A strand of the UPF0235 protein JCR33_10640, from Alphaproteobacteria, carries an arginine that meets both charged and greasy side chains of the starting nanobody. Around it lie leucines, a few acids and more basic residues.

Target sequence: MADANAFWRHVDDGLLLAVRVTPKASADRIEGPLSLDDGSVRLALKVRAVPDKGAANKAVEALIAKAFGVRKSDVAVTSGSTSRLKTVRIDGEPGALASRARTLVEP

Starting nanobody: EVQLVESGGGLVQAGGSLRLSCAASGSIVGINEMGWYRQAPGKQRVVVASIDSDGIKMYSNSVKGRFTISRDNAKNTVYLQMNSLKPEDTAVYYCWLDLDGRGEYWGQGTQVTVSS

A model of the two together, with the target as the first chain:
Amino acid sequence: MADANAFWRHVDDGLLLAVRVTPKASADRIEGPLSLDDGSVRLALKVRAVPDKGAANKAVEALIAKAFGVRKSDVAVTSGSTSRLKTVRIDGEPGALASRARTLVEP
Amino acid sequence: EVQLVESGGGLVQAGGSLRLSCAASGSIVGINEMGWYRQAPGKQRVVVASIDSDGIKMYSNSVKGRFTISRDNAKNTVYLQMNSLKPEDTAVYYCWLDLDGRGEYWGQGTQVTVSS
Repeated sequence: MADANAFWRHVDDGLLLAVRVTPKASADRIEGPLSLDDGSVRLALKVRAVPDKGAANKAVEALIAKAFGVRKSDVAVTSGSTSRLKTVRIDGEPGALASRARTLVEP
Repeated sequence: EVQLVESGGGLVQAGGSLRLSCAASGSIVGINEMGWYRQAPGKQRVVVASIDSDGIKMYSNSVKGRFTISRDNAKNTVYLQMNSLKPEDTAVYYCWLDLDGRGEYWGQGTQVTVSS
């Protein structure tokens, strides 16, 4: 059963994550899921990188790669490159990636 | 410089309500987002709720449905209405502000204690 309150969903050979990014923060860190009024959920992230589209996006990709235990080349910002609300694709086995995603809900 | 002044904390019984306020002043042009974090004893500071410049509100799962964030842009003030309070809501609550191009700023915190 698809979880409508999850920040990720399965795609062919990976996951798509819905994220919300705060650039130029004091640390690079994943803060956990946040619910919007429309019922959607995003994974809140902070990155030290400046709010330059390229720098912040690379920092997001690196942070997610580290959190999911995958290579940076397996992670890409696929939409919202100029927005704080981004979609991030992680390539890999979806079940294993989903198990890692669940650990980000519970610290 | 940037100053955040929090108020509204205190002691309340479980099931009760509190309203937190935080007024921002100083060099505060370009506010992207305002919000509230909390830190319980021995734990990391975690996000509670935020509201961006477009008025989009976001909540942690633990407070959704019980807490409401709102913003008065004319006064540069953010509010947190906290209903149906539980002992696990006990924490220091910090006002937080993200300024475009300048990063994040924090208040000094206000204690909220929920007794059973």

All structures and binding outcomes here come from computational prediction, not measurement. Numbering is sequential along each chain and follows no antibody scheme. Each replacement is made in the nanobody and compared with the parent sequence, meaning the best design so far.

## Trial 1: E104I

Introduce E104I and you get a large decline in predicted binding. In the parent sequence, CDR3 Glu104 rests against target Ala25 and forms a salt bridge with target Lys46. Isoleucine cannot pair with a charge, which probably explains why the variant has no reliable pose.

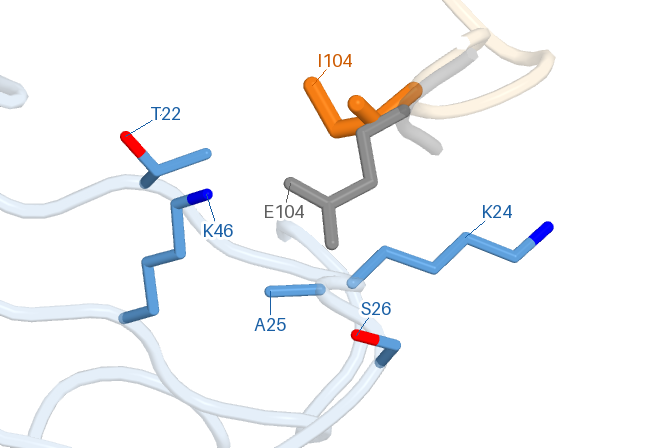
E104I, overlaid on the parent pose near target Ala25 and Lys46, with the old side chain gray, the new one orange and target residues blue. Here and below, any dashes link polar atoms that lie close in one sampled model; a bond that most other predictions lack is treated as absent in the text.

## Trial 2: N32R

For N32R, the prediction is essentially unchanged binding. CDR1 Asn32 only grazes target Arg84. Arginine packs against target Pro23 and Arg84, and binder Lys57 gains a backbone hydrogen bond with target Asp37. Having two positive charges close together may cancel those gains.

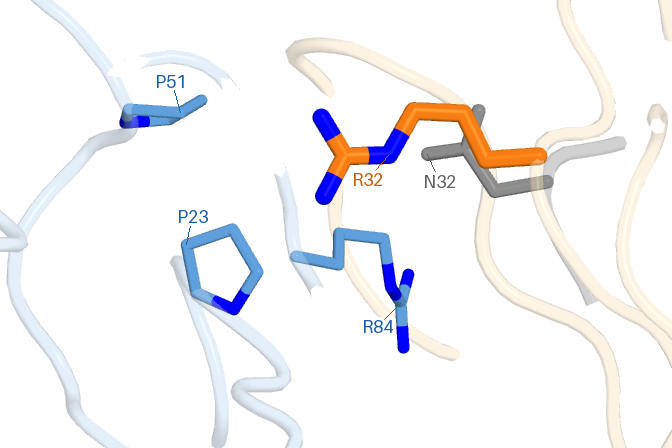
N32R beside target Pro23, Pro51 and Arg84.

## Trial 3: Y59N

Predicted affinity after Y59N is reduced. CDR2 Tyr59 makes a backbone-to-backbone hydrogen bond with target Ser35, while the variant cannot be placed with confidence. Asparagine has the same backbone groups, so the cause may be indirect, perhaps poorer support for the local conformation.

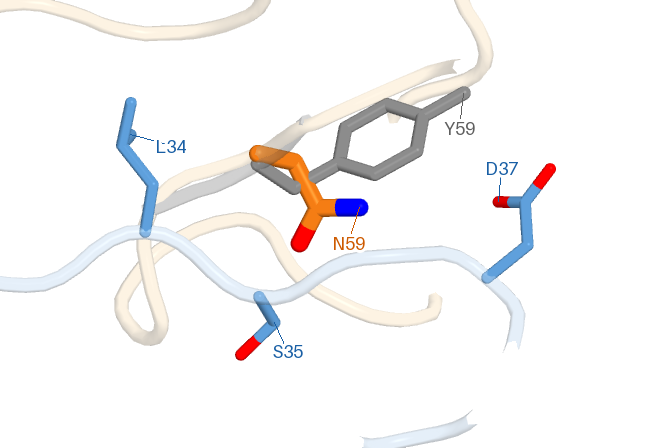
Y59N near target Leu34, Ser35 and Asp37.

## Trial 4: G103D

G103D is predicted to weaken binding. CDR3 Gly103 brushes target Lys24, but aspartate finds no lasting partner there or elsewhere. The contacts say little about the loss, though the loop may need glycine's flexibility.

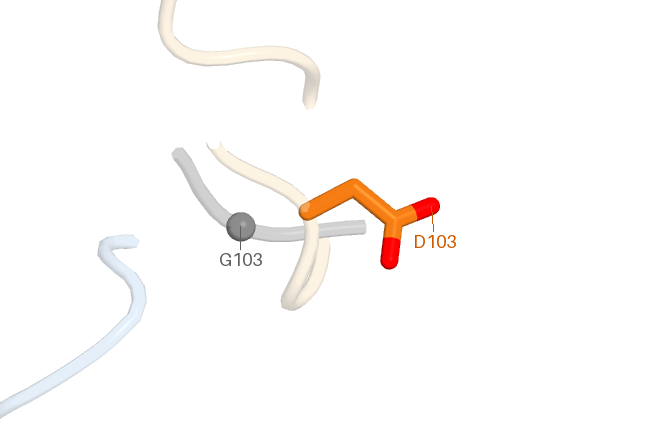
G103D, with the parent overlaid on the new pose and no target residue close enough to draw.

## Trial 5: K57I

In terms of predicted binding, K57I is a big step backward. CDR2 Lys57 lightly touches target Ser35, Leu36 and Asp37, and with isoleucine no dependable complex emerges. Such faint contacts hardly account for that, although a positive charge near Asp37 may help.

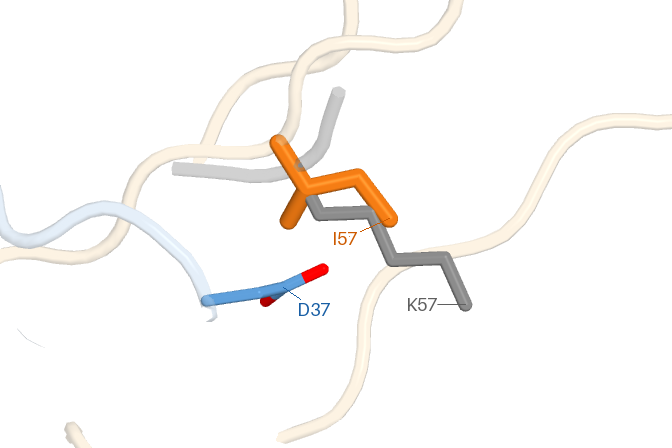
K57I next to target Asp37.

## Trial 6: G101L

When G101L enters the parent sequence, modelled binding holds steady. CDR3 Gly101 skims target Lys24 and Pro51. Leucine packs against Pro51 and its backbone hydrogen-bonds to Lys24, so there is room here, but filling it brings no evident benefit.

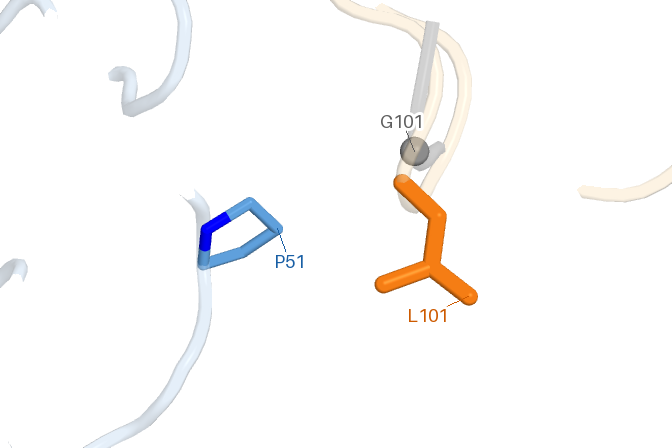
G101L beside target Pro51.

## Trial 7: M58W

Introduce M58W and predicted binding falls sharply. CDR2 Met58 nestles against target Arg20, Leu34 and Leu36, where a flexible, nonpolar chain can adapt to its neighbors. Tryptophan gives no trustworthy pose, plausibly because its rigid rings do not fit.

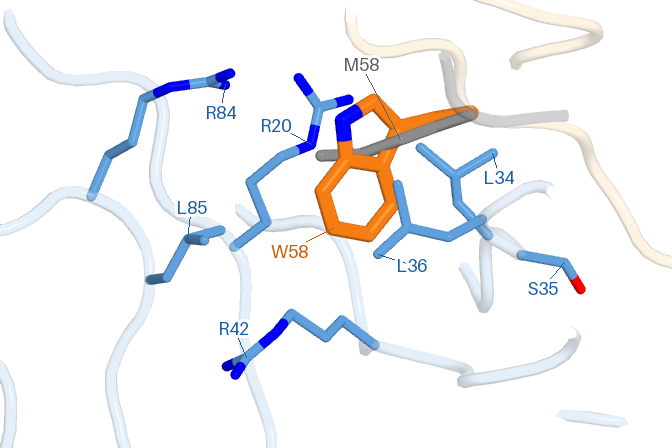
M58W among target Arg20, Leu34, Leu36 and nearby residues.

## Trial 8: D98T

With D98T, the computed call is weaker binding. CDR3 Asp98 forms a salt bridge with target Arg84, whereas threonine just grazes target Thr22. Binder Asn32 picks up a hydrogen bond to Arg84, but binder Tyr37 loses one to target Glu31. Threonine seems to give up the ion pair while offering little in return.

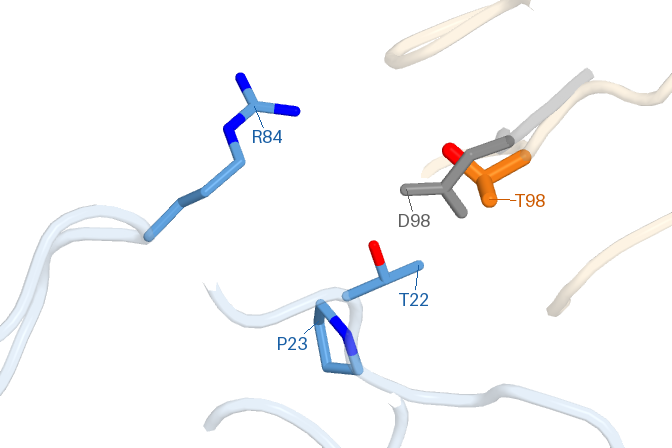
D98T near target Thr22, Pro23 and Arg84.

## Trial 9: M58E

Expected affinity after M58E is greatly reduced. Glutamate might look like a partner for target Arg20, but the methionine it displaces also covers target Leu34 and Leu36, and the variant has no convincing pose. Together with M58W, this suggests the spot needs a side chain that is both nonpolar and slender.

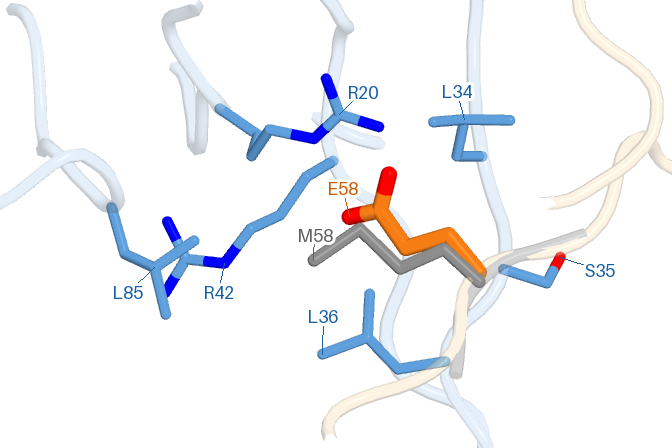
M58E, overlaid on the parent pose near target Arg20, Leu34 and Leu36.

## Trial 10: E33W

The calculations predict that E33W weakens binding severely. CDR1 Glu33 holds a salt bridge with target Arg20, and tryptophan leaves the placement uncertain. Lost charge pairing, added bulk or both could be responsible.

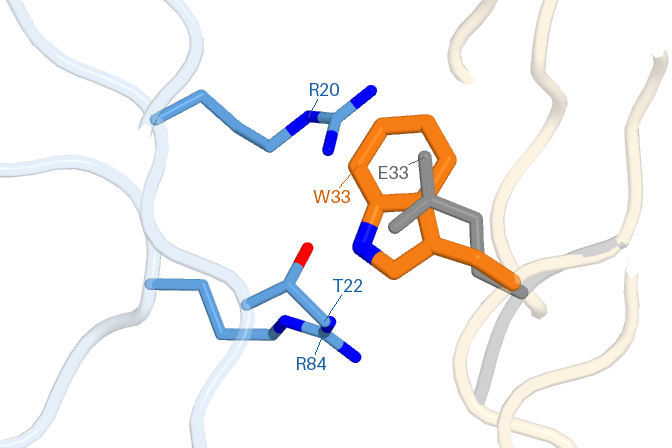
E33W, overlaid on the parent pose near target Arg20, Thr22 and Arg84.

## Trial 11: D98W

In terms of predicted binding, D98W improves on the parent sequence. The salt bridge with target Arg84 goes, but tryptophan packs against target Thr22, Pro23 and Arg84 and hydrogen-bonds to the Pro23 backbone. Its broad ring and NH donor apparently repay the lost charge in a way threonine cannot. D98W is carried forward.

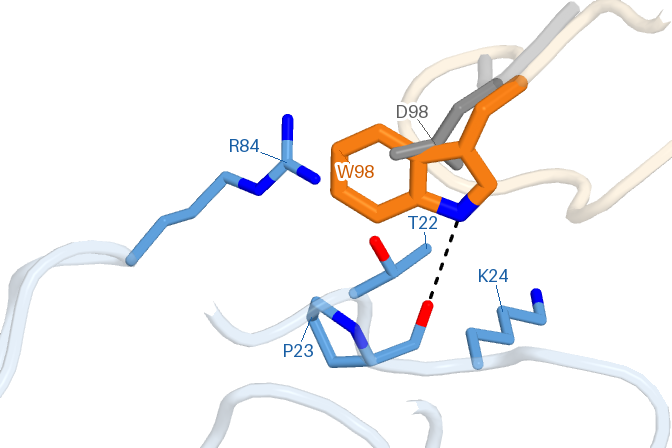
D98W beside target Thr22, Pro23, Lys24 and Arg84.

## Trial 12: W96I

When W96I goes into the new parent sequence, predicted binding declines steeply. CDR3 Trp96 lies against target Lys46, while isoleucine keeps no consistent contact. Binder Trp98 now packs on Lys46 and loses its hold on target Pro23, and binder Tyr37 stops packing against target Glu31. New hydrogen bonds, from binder Glu33 to target Thr22 and binder Ser50 to target Arg20, do not make up for it. The ring at 96 may help position its neighbors.

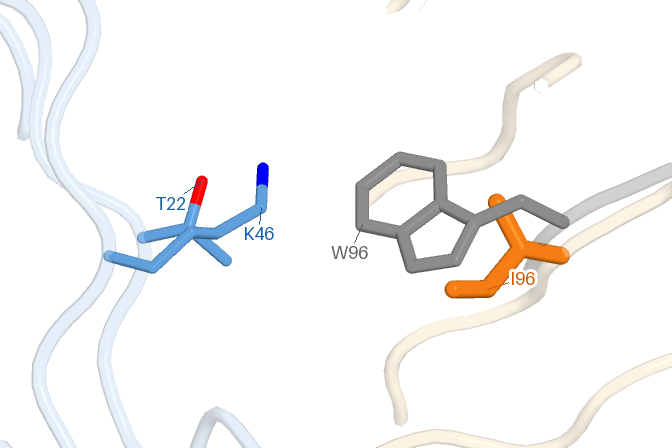
W96I near target Thr22 and Lys46.

## Trial 13: E104Q

Introduce E104Q and the result is a large predicted loss of binding. In this parent sequence, Glu104 packs against target Ala25 and Lys46, hydrogen-bonds to the side chain and backbone of target Ser26, and keeps its salt bridge with Lys46. Glutamine is nearly the same shape yet yields no reliable pose, which points to the negative charge itself.

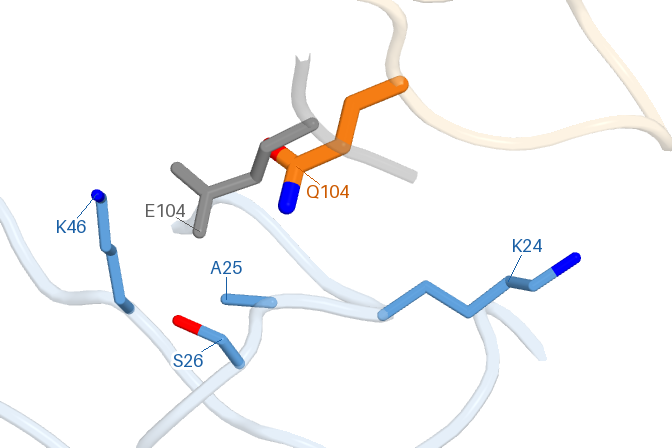
E104Q near target Ala25, Ser26 and Lys46.

## Trial 14: N32E

For N32E, the modelled verdict is no real change in binding. Binder Asn32 now hydrogen-bonds to target Arg84, and glutamate makes no persistent contact despite its opposite charge. With arginine also neutral here, the position appears to contribute little.

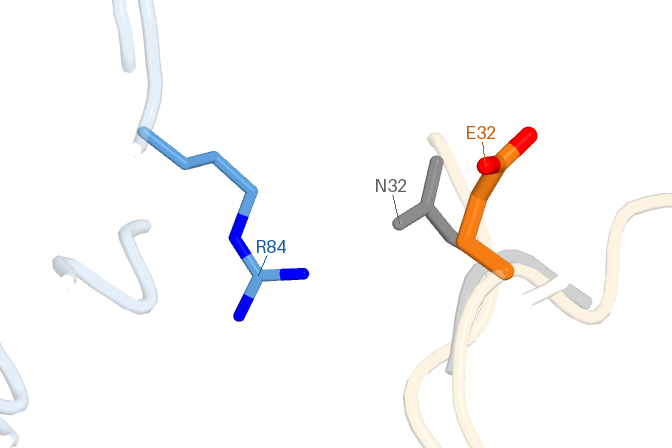
N32E near target Arg84.

## Trial 15: K57Y

Predicted affinity after K57Y is much lower. Binder Lys57 still only skims target Ser35, Leu36 and Asp37, yet the tyrosine variant cannot be confidently placed. Both uncharged replacements fare badly, which hints at an electrostatic role that the contacts do not establish.

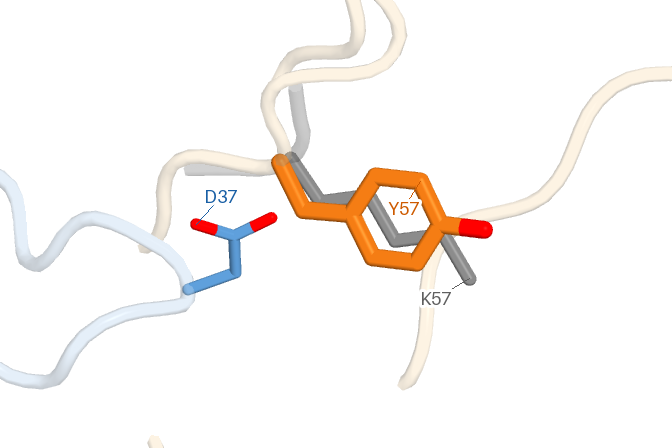
K57Y next to target Asp37.

## Trial 16: W96Y

W96Y is predicted to strengthen binding. Like tryptophan, tyrosine packs against target Lys46, so the contacts do not explain the gain. Given the isoleucine result, a flat aromatic face against the lysine seems useful, and the smaller ring may simply fit better. W96Y joins D98W in the parent sequence.

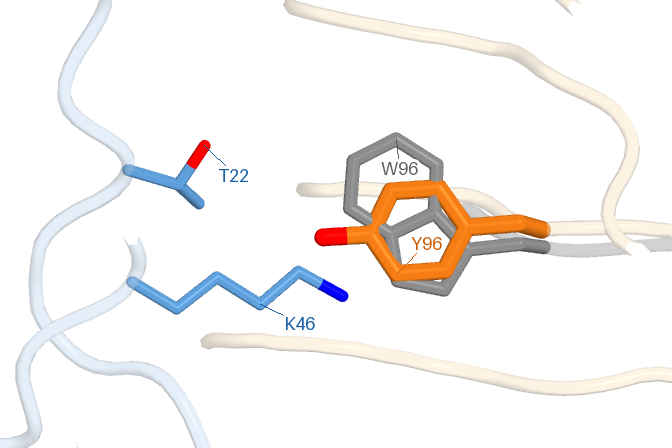
W96Y beside target Thr22 and Lys46.

## Trial 17: S50L

In terms of computed binding, S50L is a step forward. CDR2 Ser50, hydrogen-bonded to target Arg20 in the starting design, by now only brushes Arg20 and target Leu34, as does leucine. The difference appears elsewhere: binder Lys57 packs against target Asp37 and hydrogen-bonds to it through its own backbone. Leucine may act indirectly by settling CDR2. S50L is kept.

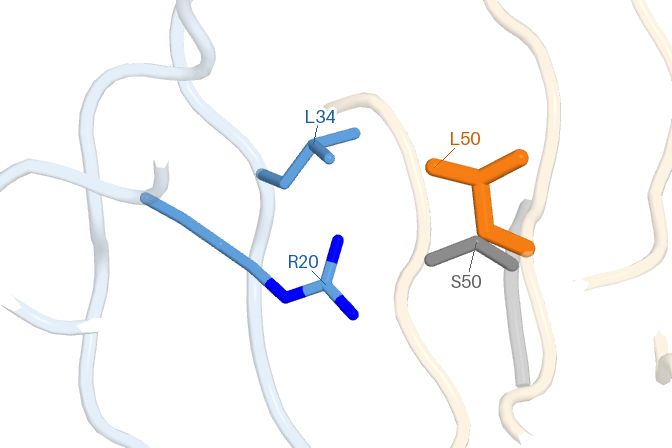
S50L near target Arg20 and Leu34.

## Trial 18: G101A

When G101A is introduced, predicted binding stays about level. Where glycine grazes target Lys24, alanine makes a backbone hydrogen bond to it, as does binder Asp100. As with leucine, extra contacts at this part of CDR3 seem to be worth little.

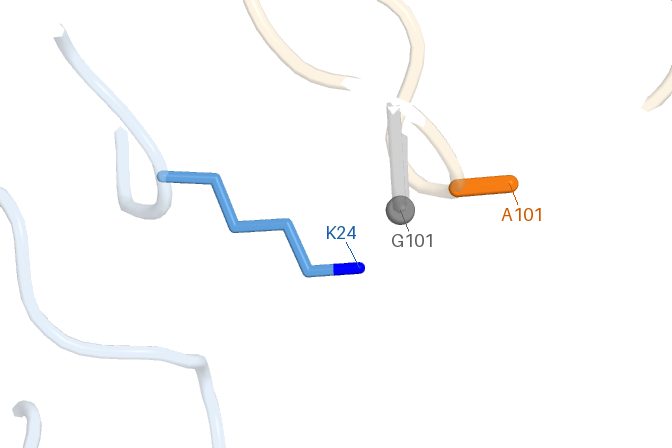
G101A near target Lys24.

## Trial 19: Y59R

Introduce Y59R and you get no appreciable shift in predicted binding. Arginine keeps the backbone pairing with target Ser35, adds packing and further hydrogen bonding there, and forms a salt bridge with target Asp37. Binder Lys57, however, loses its own contacts with Asp37, so this looks like an even trade. The long arginine may support this segment in a way asparagine does not.

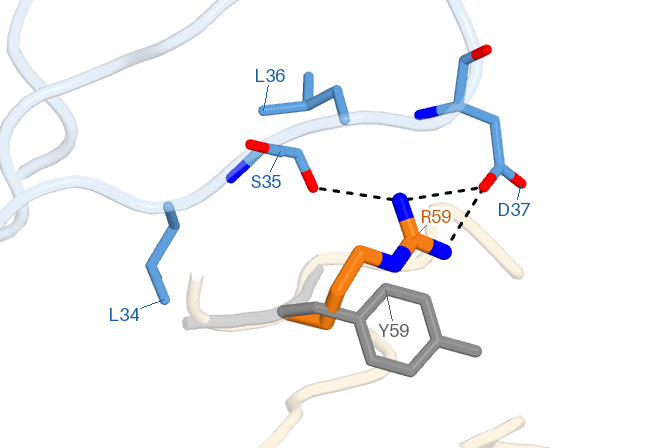
Y59R near target Ser35, Leu36 and Asp37.

## What this target wants from a binder

The best design overall carries S50L/W96Y/D98W. It has a confidently modelled interface and is predicted to bind far better than the starting nanobody.

Final sequence: EVQLVESGGGLVQAGGSLRLSCAASGSIVGINEMGWYRQAPGKQRVVVALIDSDGIKMYSNSVKGRFTISRDNAKNTVYLQMNSLKPEDTAVYYCYLWLDGRGEYWGQGTQVTVSS

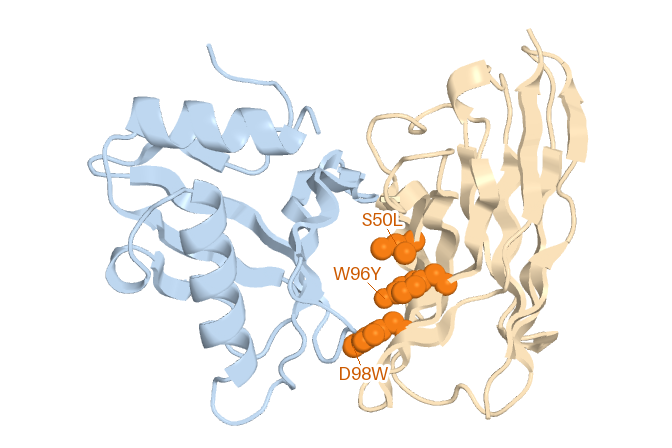
The final complex, with the target pale blue, the binder pale orange and the side chains that differ from the start as orange spheres.

The predictions favor keeping two acids on the binder: Glu33, paired with target Arg20 and Arg84, and Glu104, paired with target Lys46 and hydrogen-bonded to target Ser26. They also favor aromatic rings in CDR3, with Trp98 across target Thr22, Pro23 and Arg84, and tyrosine at 96.

In CDR2, the preference is for slender, nonpolar Met58 against target Arg20, Leu34 and Leu36, with leucine at 50. Lys57 and either tyrosine or arginine at 59 support backbone pairing with target Asp37 and Ser35. Framework Tyr37, Val47 and Lys64 touch target Glu31 and Lys46, Leu34, and Ser35 respectively, but remain untested.

The predictions argue against neutralizing binder Glu104, putting tryptophan at 33, adding bulk or negative charge at 58, or swapping Lys57 for a hydrophobic residue. They also disfavor asparagine at 59, isoleucine at 96, threonine at 98 and aspartate at 103. Binder positions 32 and 101 tolerate the replacements tried, and show that an added contact need not improve predicted binding.